The surface this nanobody covers spans strands, helices and the C-terminal tail of its target, a DUF493 domain-containing protein from Bacteroidota.

Target: MNAKFDLSSFREKLDAHSSFPTLYMFKFIVPKGKENQLASLLPNNEMKLKASSKGTYISATIQVMMPSSDAIIDVYLRASKIDGVIAL

Starting binder: QVQLVESGGGVVQPGRSLRLSCAASGFTLSIYSLGWYRQAPGKQRELVASIARRTGITNYADSVKGRFTISRDNSKNTMYLQMNSLKPEDTAVYYCATASDYGDDVFDYWGQGTQVTVSS

The predicted pose of the binder on its target:
């Protein structure tokens, strides 16, 4: 049986703790050069970027007004296709 | 001192399973996002699997989806990589790492690595 995190549990936590639409904070780490791919998932939103000390990785923080738990989950699923992404 | 120590690597035949462990000492794993990386000879180090600290959501490289599972046991301060249906292309040194954006570097700690060799 697959032991990875069950998205329905995450959806339940979002629904229990949020009144939608809500301001949601996404935090990701991507390899340098991938930040534009991340930005394209949430167009017209300001990303706050921080480079690692060696410049190999970029931490990105994006606050977005999100309409639903499903919309939030969709961002995580789309972000997961970016090679080397880590969600924080 | 802070340390991550991988264990559980070895030589196995294709189709078999291994479970890697990564034990942390000197700090608490639950306050970091977690990752397993691997590096095959002549190749760049690549992210294999990760756990997001805040959400518990896991991500996997396409090459391992459905075969590998990352997990953690906070009571043992240890994370795991269950590797099923192993293939020769999974041969690599596997590293565990912690990741955050609040330290001086994005990756705060790395393990020394454990060798996994899949050959007939």

All structures and outcomes here are computed predictions, not measurements. Each round tests a mutation on the incumbent, the best design so far. Numbering runs sequentially along each chain, without an antibody scheme.

Q: Binder Asn59, in CDR2, rests against target Ser80. Is the p.Asn59Gly variant predicted to lose affinity?

A: No, predicted affinity is preserved, and the incumbent stays. Gly59 only grazes target Lys4 and Phe5, but a new backbone hydrogen bond from binder Tyr60 to Lys4 may compensate.

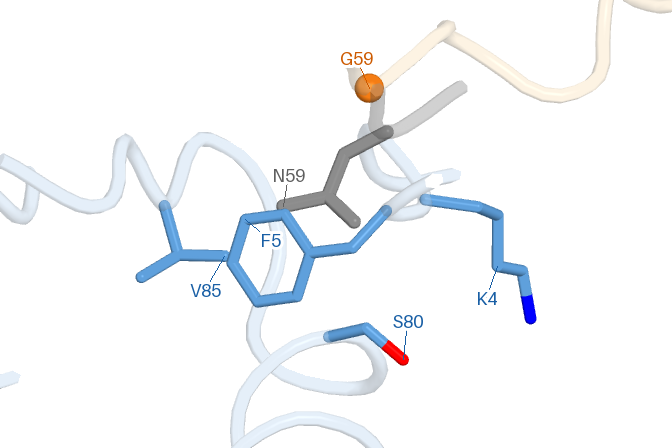
The p.Asn59Gly site, with the old side chain gray, the new residue orange, and target Lys4, Phe5 and Ser80 blue. Each close-up shows one of several predicted models, with close polar atoms joined by dashes; some don't hold up in repeat predictions, and the text doesn't count them.

Q: Binder Phe107, in CDR3, lies against target Tyr57 and Ile86. What does p.Phe107Asp do to modelled affinity?

A: Lowers it. Asp107 hydrogen-bonds to target Ser53, apparently a poor exchange for an aromatic ring covering hydrophobic surface.

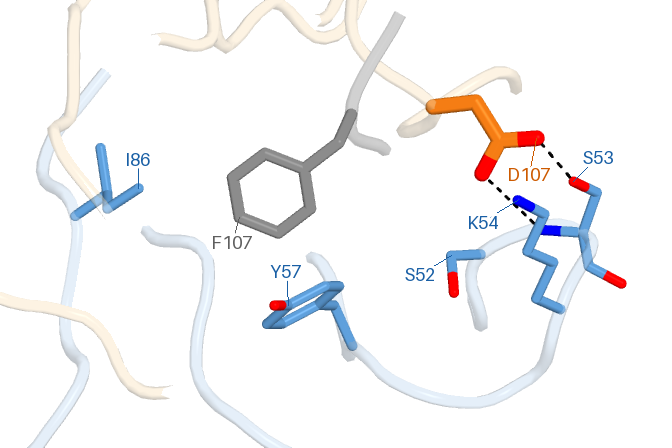
The p.Phe107Asp site with target Ser53, Tyr57 and Ile86.

Q: Binder Ser33, in CDR1, hydrogen-bonds to the target's Ala87 backbone and touches Leu88. Is p.Ser33Met expected to strengthen, weaken or preserve binding?

A: Weaken it, by this estimate. Met33 meets target Ile86 and Leu88, but the hydrogen bond goes, and binder Leu47, Ser50 and Ala52 each lose a tail contact, suggesting crowding.

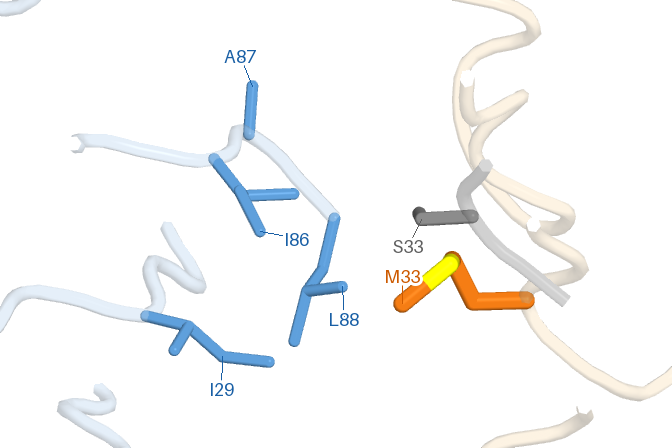
The p.Ser33Met site with target Ile86, Ala87 and Leu88.

Q: Binder Ser50, in CDR2, sits against target Ile86. Could p.Ser50Arg boost predicted binding?

A: No, it likely reduces binding. The binder shifts, and Arg50 only brushes target Ile29, Ile86 and Leu88. A long, charged side chain probably fits poorly against this nonpolar patch.

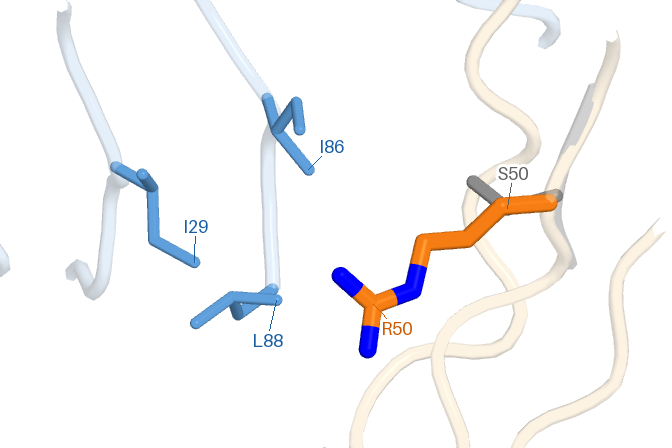
The p.Ser50Arg site, with the old binder overlaid on the new pose, beside target Ile29, Ile86 and Leu88.

Q: Binder Ser100, in CDR3, scarcely reaches target Leu88. Does the p.Ser100Ile variant lose computed affinity?

A: Yes, affinity is predicted to fall. Isoleucine adds no real packing and may disturb the loop: CDR3 gains contacts with target Lys54 but loses those with Tyr57 and, through binder Asp101, target Lys50.

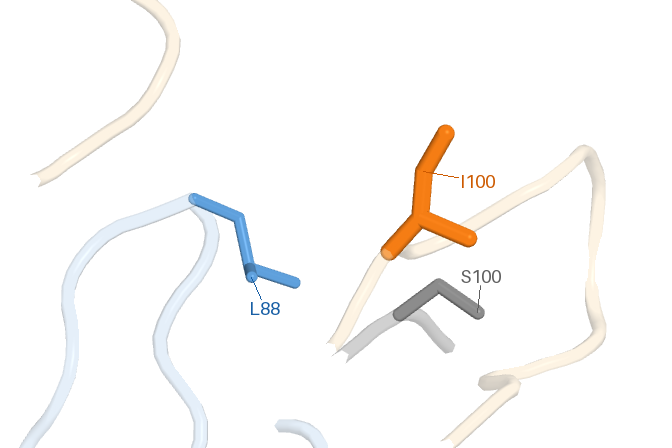
The p.Ser100Ile site with target Leu88.

Q: Binder Gly103, in CDR3, hydrogen-bonds through its backbone to target Lys50. What does p.Gly103Trp do to predicted affinity?

A: Nothing meaningful, so glycine stays. The backbone bond survives, and the large ring presumably points away from the target.

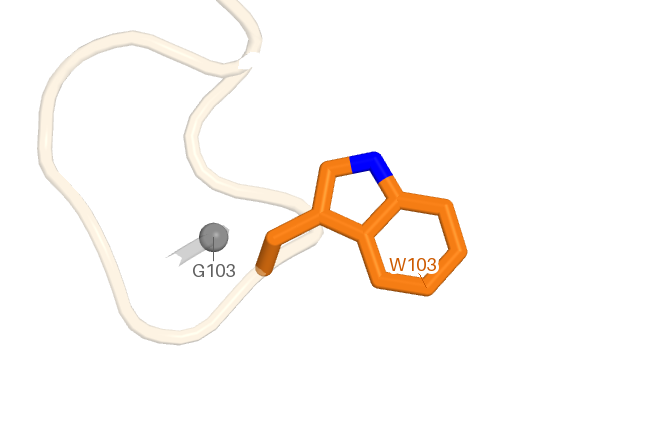
The p.Gly103Trp site, with no target residue near enough to draw.

Q: Binder Thr55, in CDR2, nestles against Phe10 and Tyr76 on the target's helices. What is the best estimate for binding after p.Thr55Met?

A: Weaker, by this prediction. Methionine keeps both partners, so its own contacts do not explain the drop. Elsewhere, binder Ile57 loses target Leu7, and binder Asp101 loses its bond to target Lys50.

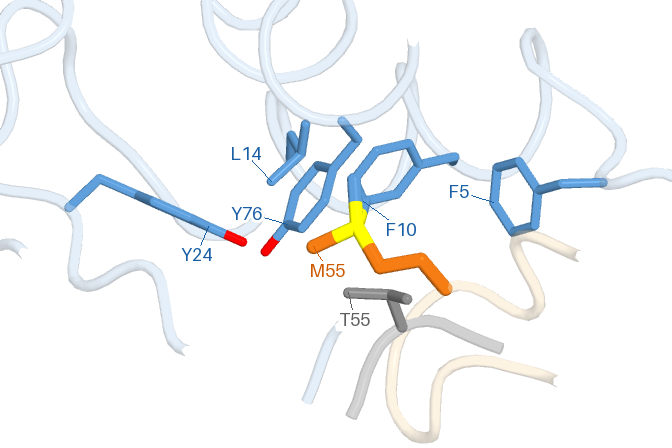
The p.Thr55Met site with target Phe10 and Tyr76.

Q: Binder Asp105, in CDR3, touches target Ser52 and Ser53, hydrogen-bonding to the latter. Could p.Asp105Tyr boost modelled binding?

A: No, it likely stays level, and aspartate remains. Tyrosine touches Ser53 without the hydrogen bond, which seems dispensable or offset by binder Ala99 meeting target Ile86.

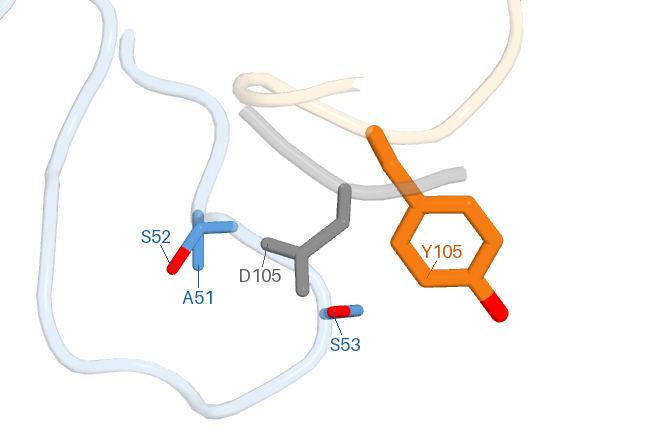
The p.Asp105Tyr site with target Ser52 and Ser53.

Q: Binder Thr58, in CDR2, skims target Lys4 and Phe5. Is the p.Thr58Glu variant predicted to lose affinity?

A: No, it gains predicted affinity and becomes the incumbent. Binder Glu58 and Tyr60 bond backbone to backbone with target Lys4 and Asn2, respectively, while binder Leu47 and Asn59 reach target Met1. This strand-like pairing appears to outweigh losses that include the salt bridge from binder Asp101 to target Lys27.

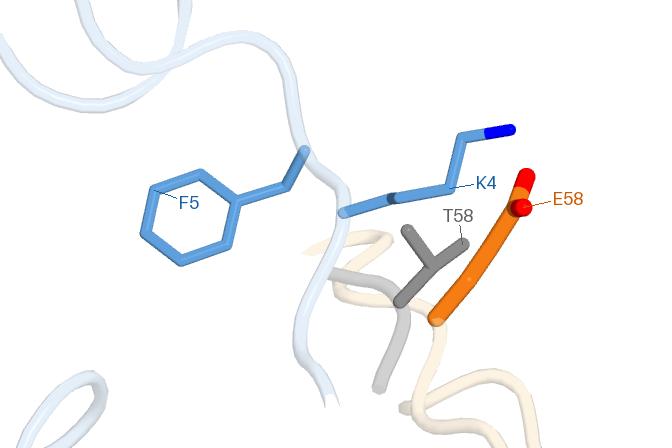
The p.Thr58Glu site with target Lys4 and Phe5.

Q: Binder Arg54, in CDR2, hydrogen-bonds to the backbones of target Met25 and Leu88 and leans on Leu88. What does p.Arg54Ile do to computed affinity?

A: Lowers it. Isoleucine contacts target Phe10, Tyr76 and Leu88, but this hydrophobic packing apparently cannot replace arginine's hydrogen bonds.

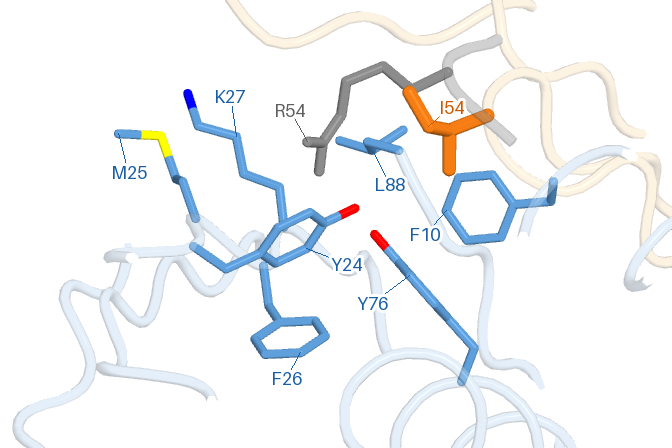
The p.Arg54Ile site with target Phe10, Met25, Tyr76 and Leu88.

Q: The backbone of binder Asp104, in CDR3, hydrogen-bonds to target Lys50. Is p.Asp104Leu expected to strengthen, weaken or preserve binding?

A: Preserve it, by this estimate, leaving the incumbent in place. Leucine makes the same backbone bond, so the charge seems to matter little.

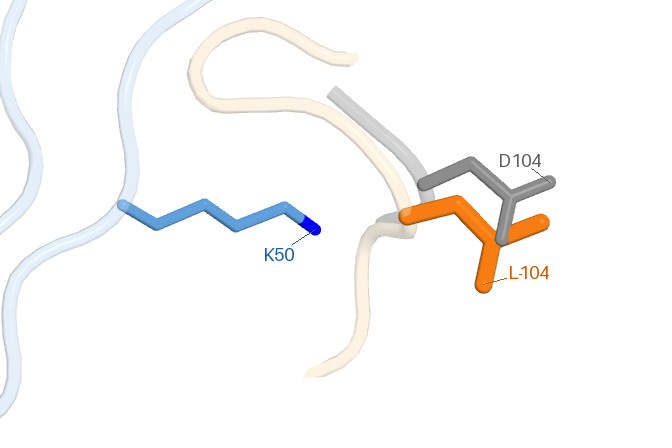
The p.Asp104Leu site with target Lys50.

Q: Binder Glu58 pairs its backbone with that of target Lys4. Could p.Glu58Gln boost predicted binding?

A: No, binding likely stays level, and glutamate is kept. Neutral glutamine retains the pairing, which argues against charge attraction as the source of the earlier gain.

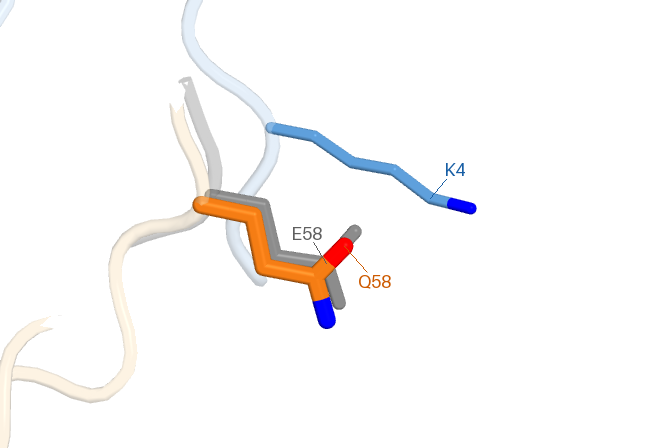
The p.Glu58Gln site with target Lys4.

Q: Starting from that same pairing with target Lys4, does the p.Glu58Trp variant lose modelled affinity?

A: Yes, modelled affinity is lost. Tryptophan lies against Lys4 without the backbone bond, and binder Asn59 loses target Met1. The bulky ring may obstruct an alignment that slimmer, flexible side chains allow.

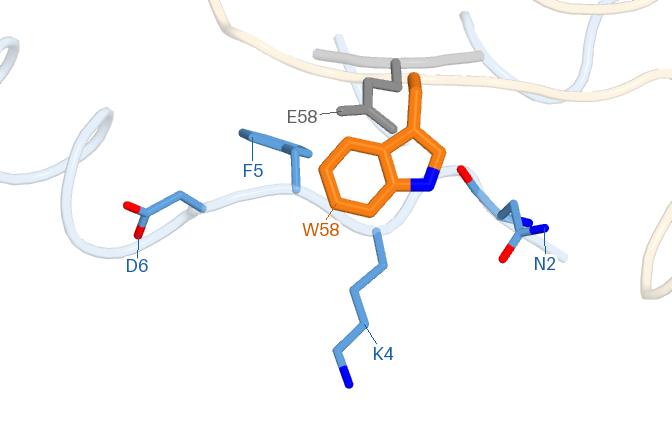
The p.Glu58Trp site with target Asn2, Lys4 and Phe5.

Q: In the incumbent, binder Ser33 only lightly contacts target Ala87 and Leu88. What does p.Ser33Tyr do to predicted affinity?

A: Lowers it sharply. Tyrosine presses on target Ile86 and Leu88, while binder framework residue Tyr37 loses target Tyr57 and Ile86, and binder Leu47 loses target Met1. As with methionine, extra bulk here probably pries neighbouring contacts apart.

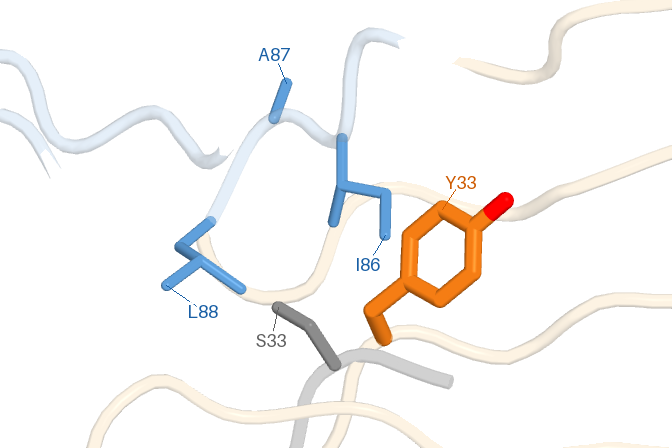
The p.Ser33Tyr site with target Ile86, Ala87 and Leu88.

Q: Binder Asp101, in CDR3, touches target Lys27 and bonds to it through its own backbone. What is the best estimate for binding after p.Asp101Ser?

A: Preserved, by this prediction, and the incumbent stands. Serine still touches Lys27. With the salt bridge already absent, removing the charge may cost little.

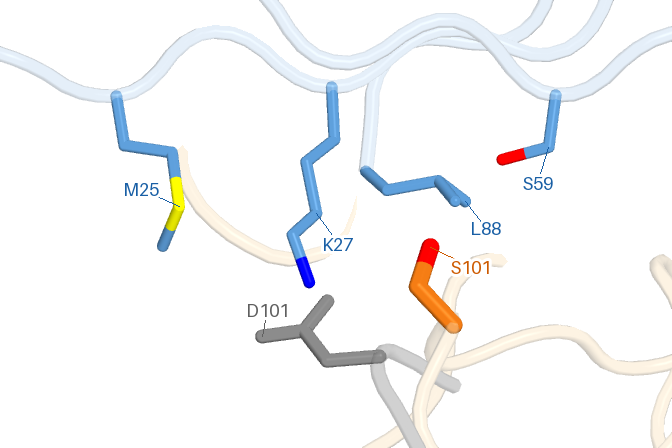
The p.Asp101Ser site with target Lys27 and Leu88.

Q: Binder Asn59 now rests against target Met1 and Ala3. Could p.Asn59Ile boost computed binding?

A: Yes, it likely boosts binding, and this variant becomes the incumbent. Isoleucine contacts target Met1, Ser80 and Val85, plausibly filling a largely nonpolar gap that asparagine and glycine leave underused. Binder Asp62 also gains a hydrogen bond to the target's Met1 backbone, though some bonds elsewhere are lost.

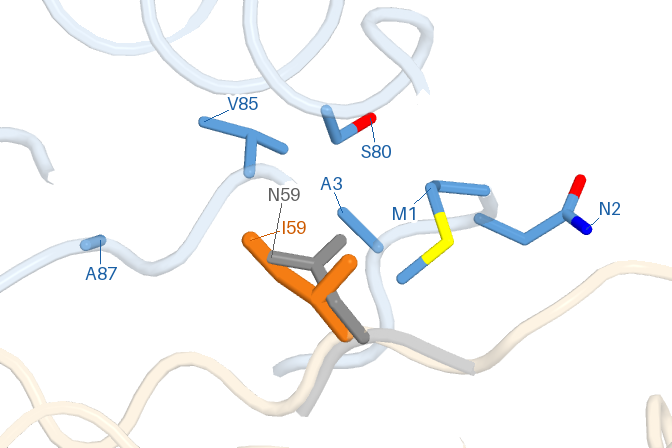
The p.Asn59Ile site with target Met1, Ser80 and Val85.

The best design overall is p.Thr58Glu+p.Asn59Ile, predicted to bind far better than the start, with a confidently modelled interface.

Final binder: QVQLVESGGGVVQPGRSLRLSCAASGFTLSIYSLGWYRQAPGKQRELVASIARRTGIEIYADSVKGRFTISRDNSKNTMYLQMNSLKPEDTAVYYCATASDYGDDVFDYWGQGTQVTVSS

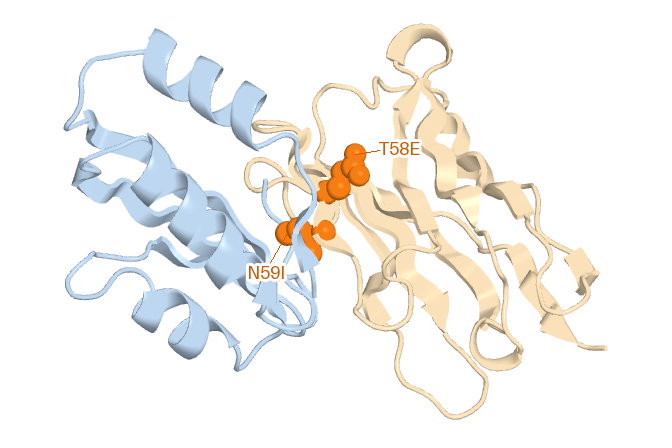
The whole final complex, with the target pale blue, the binder pale orange and the side chains of p.Thr58Glu+p.Asn59Ile as orange spheres.

The predictions favor a binder that pairs its backbone with the target's N-terminus, using flexible glutamate or glutamine at binder position 58 and hydrophobic isoleucine at 59. They also favor keeping binder Arg54 for hydrogen bonding to the target backbone, Thr55 and Ile57 against the helical aromatics, and Phe107 over target Tyr57 and Ile86.

Binder positions 33, 50 and 100, near the target's tail, fare better with small serine than with the larger residues tried, whereas 101, 103, 104 and 105 each tolerate a substitution without gain. The changes to avoid, by these predictions, are bulk against the tail, especially at 33, a large ring at 58, methionine at 55, a nonpolar replacement for Arg54, and an acid in place of Phe107.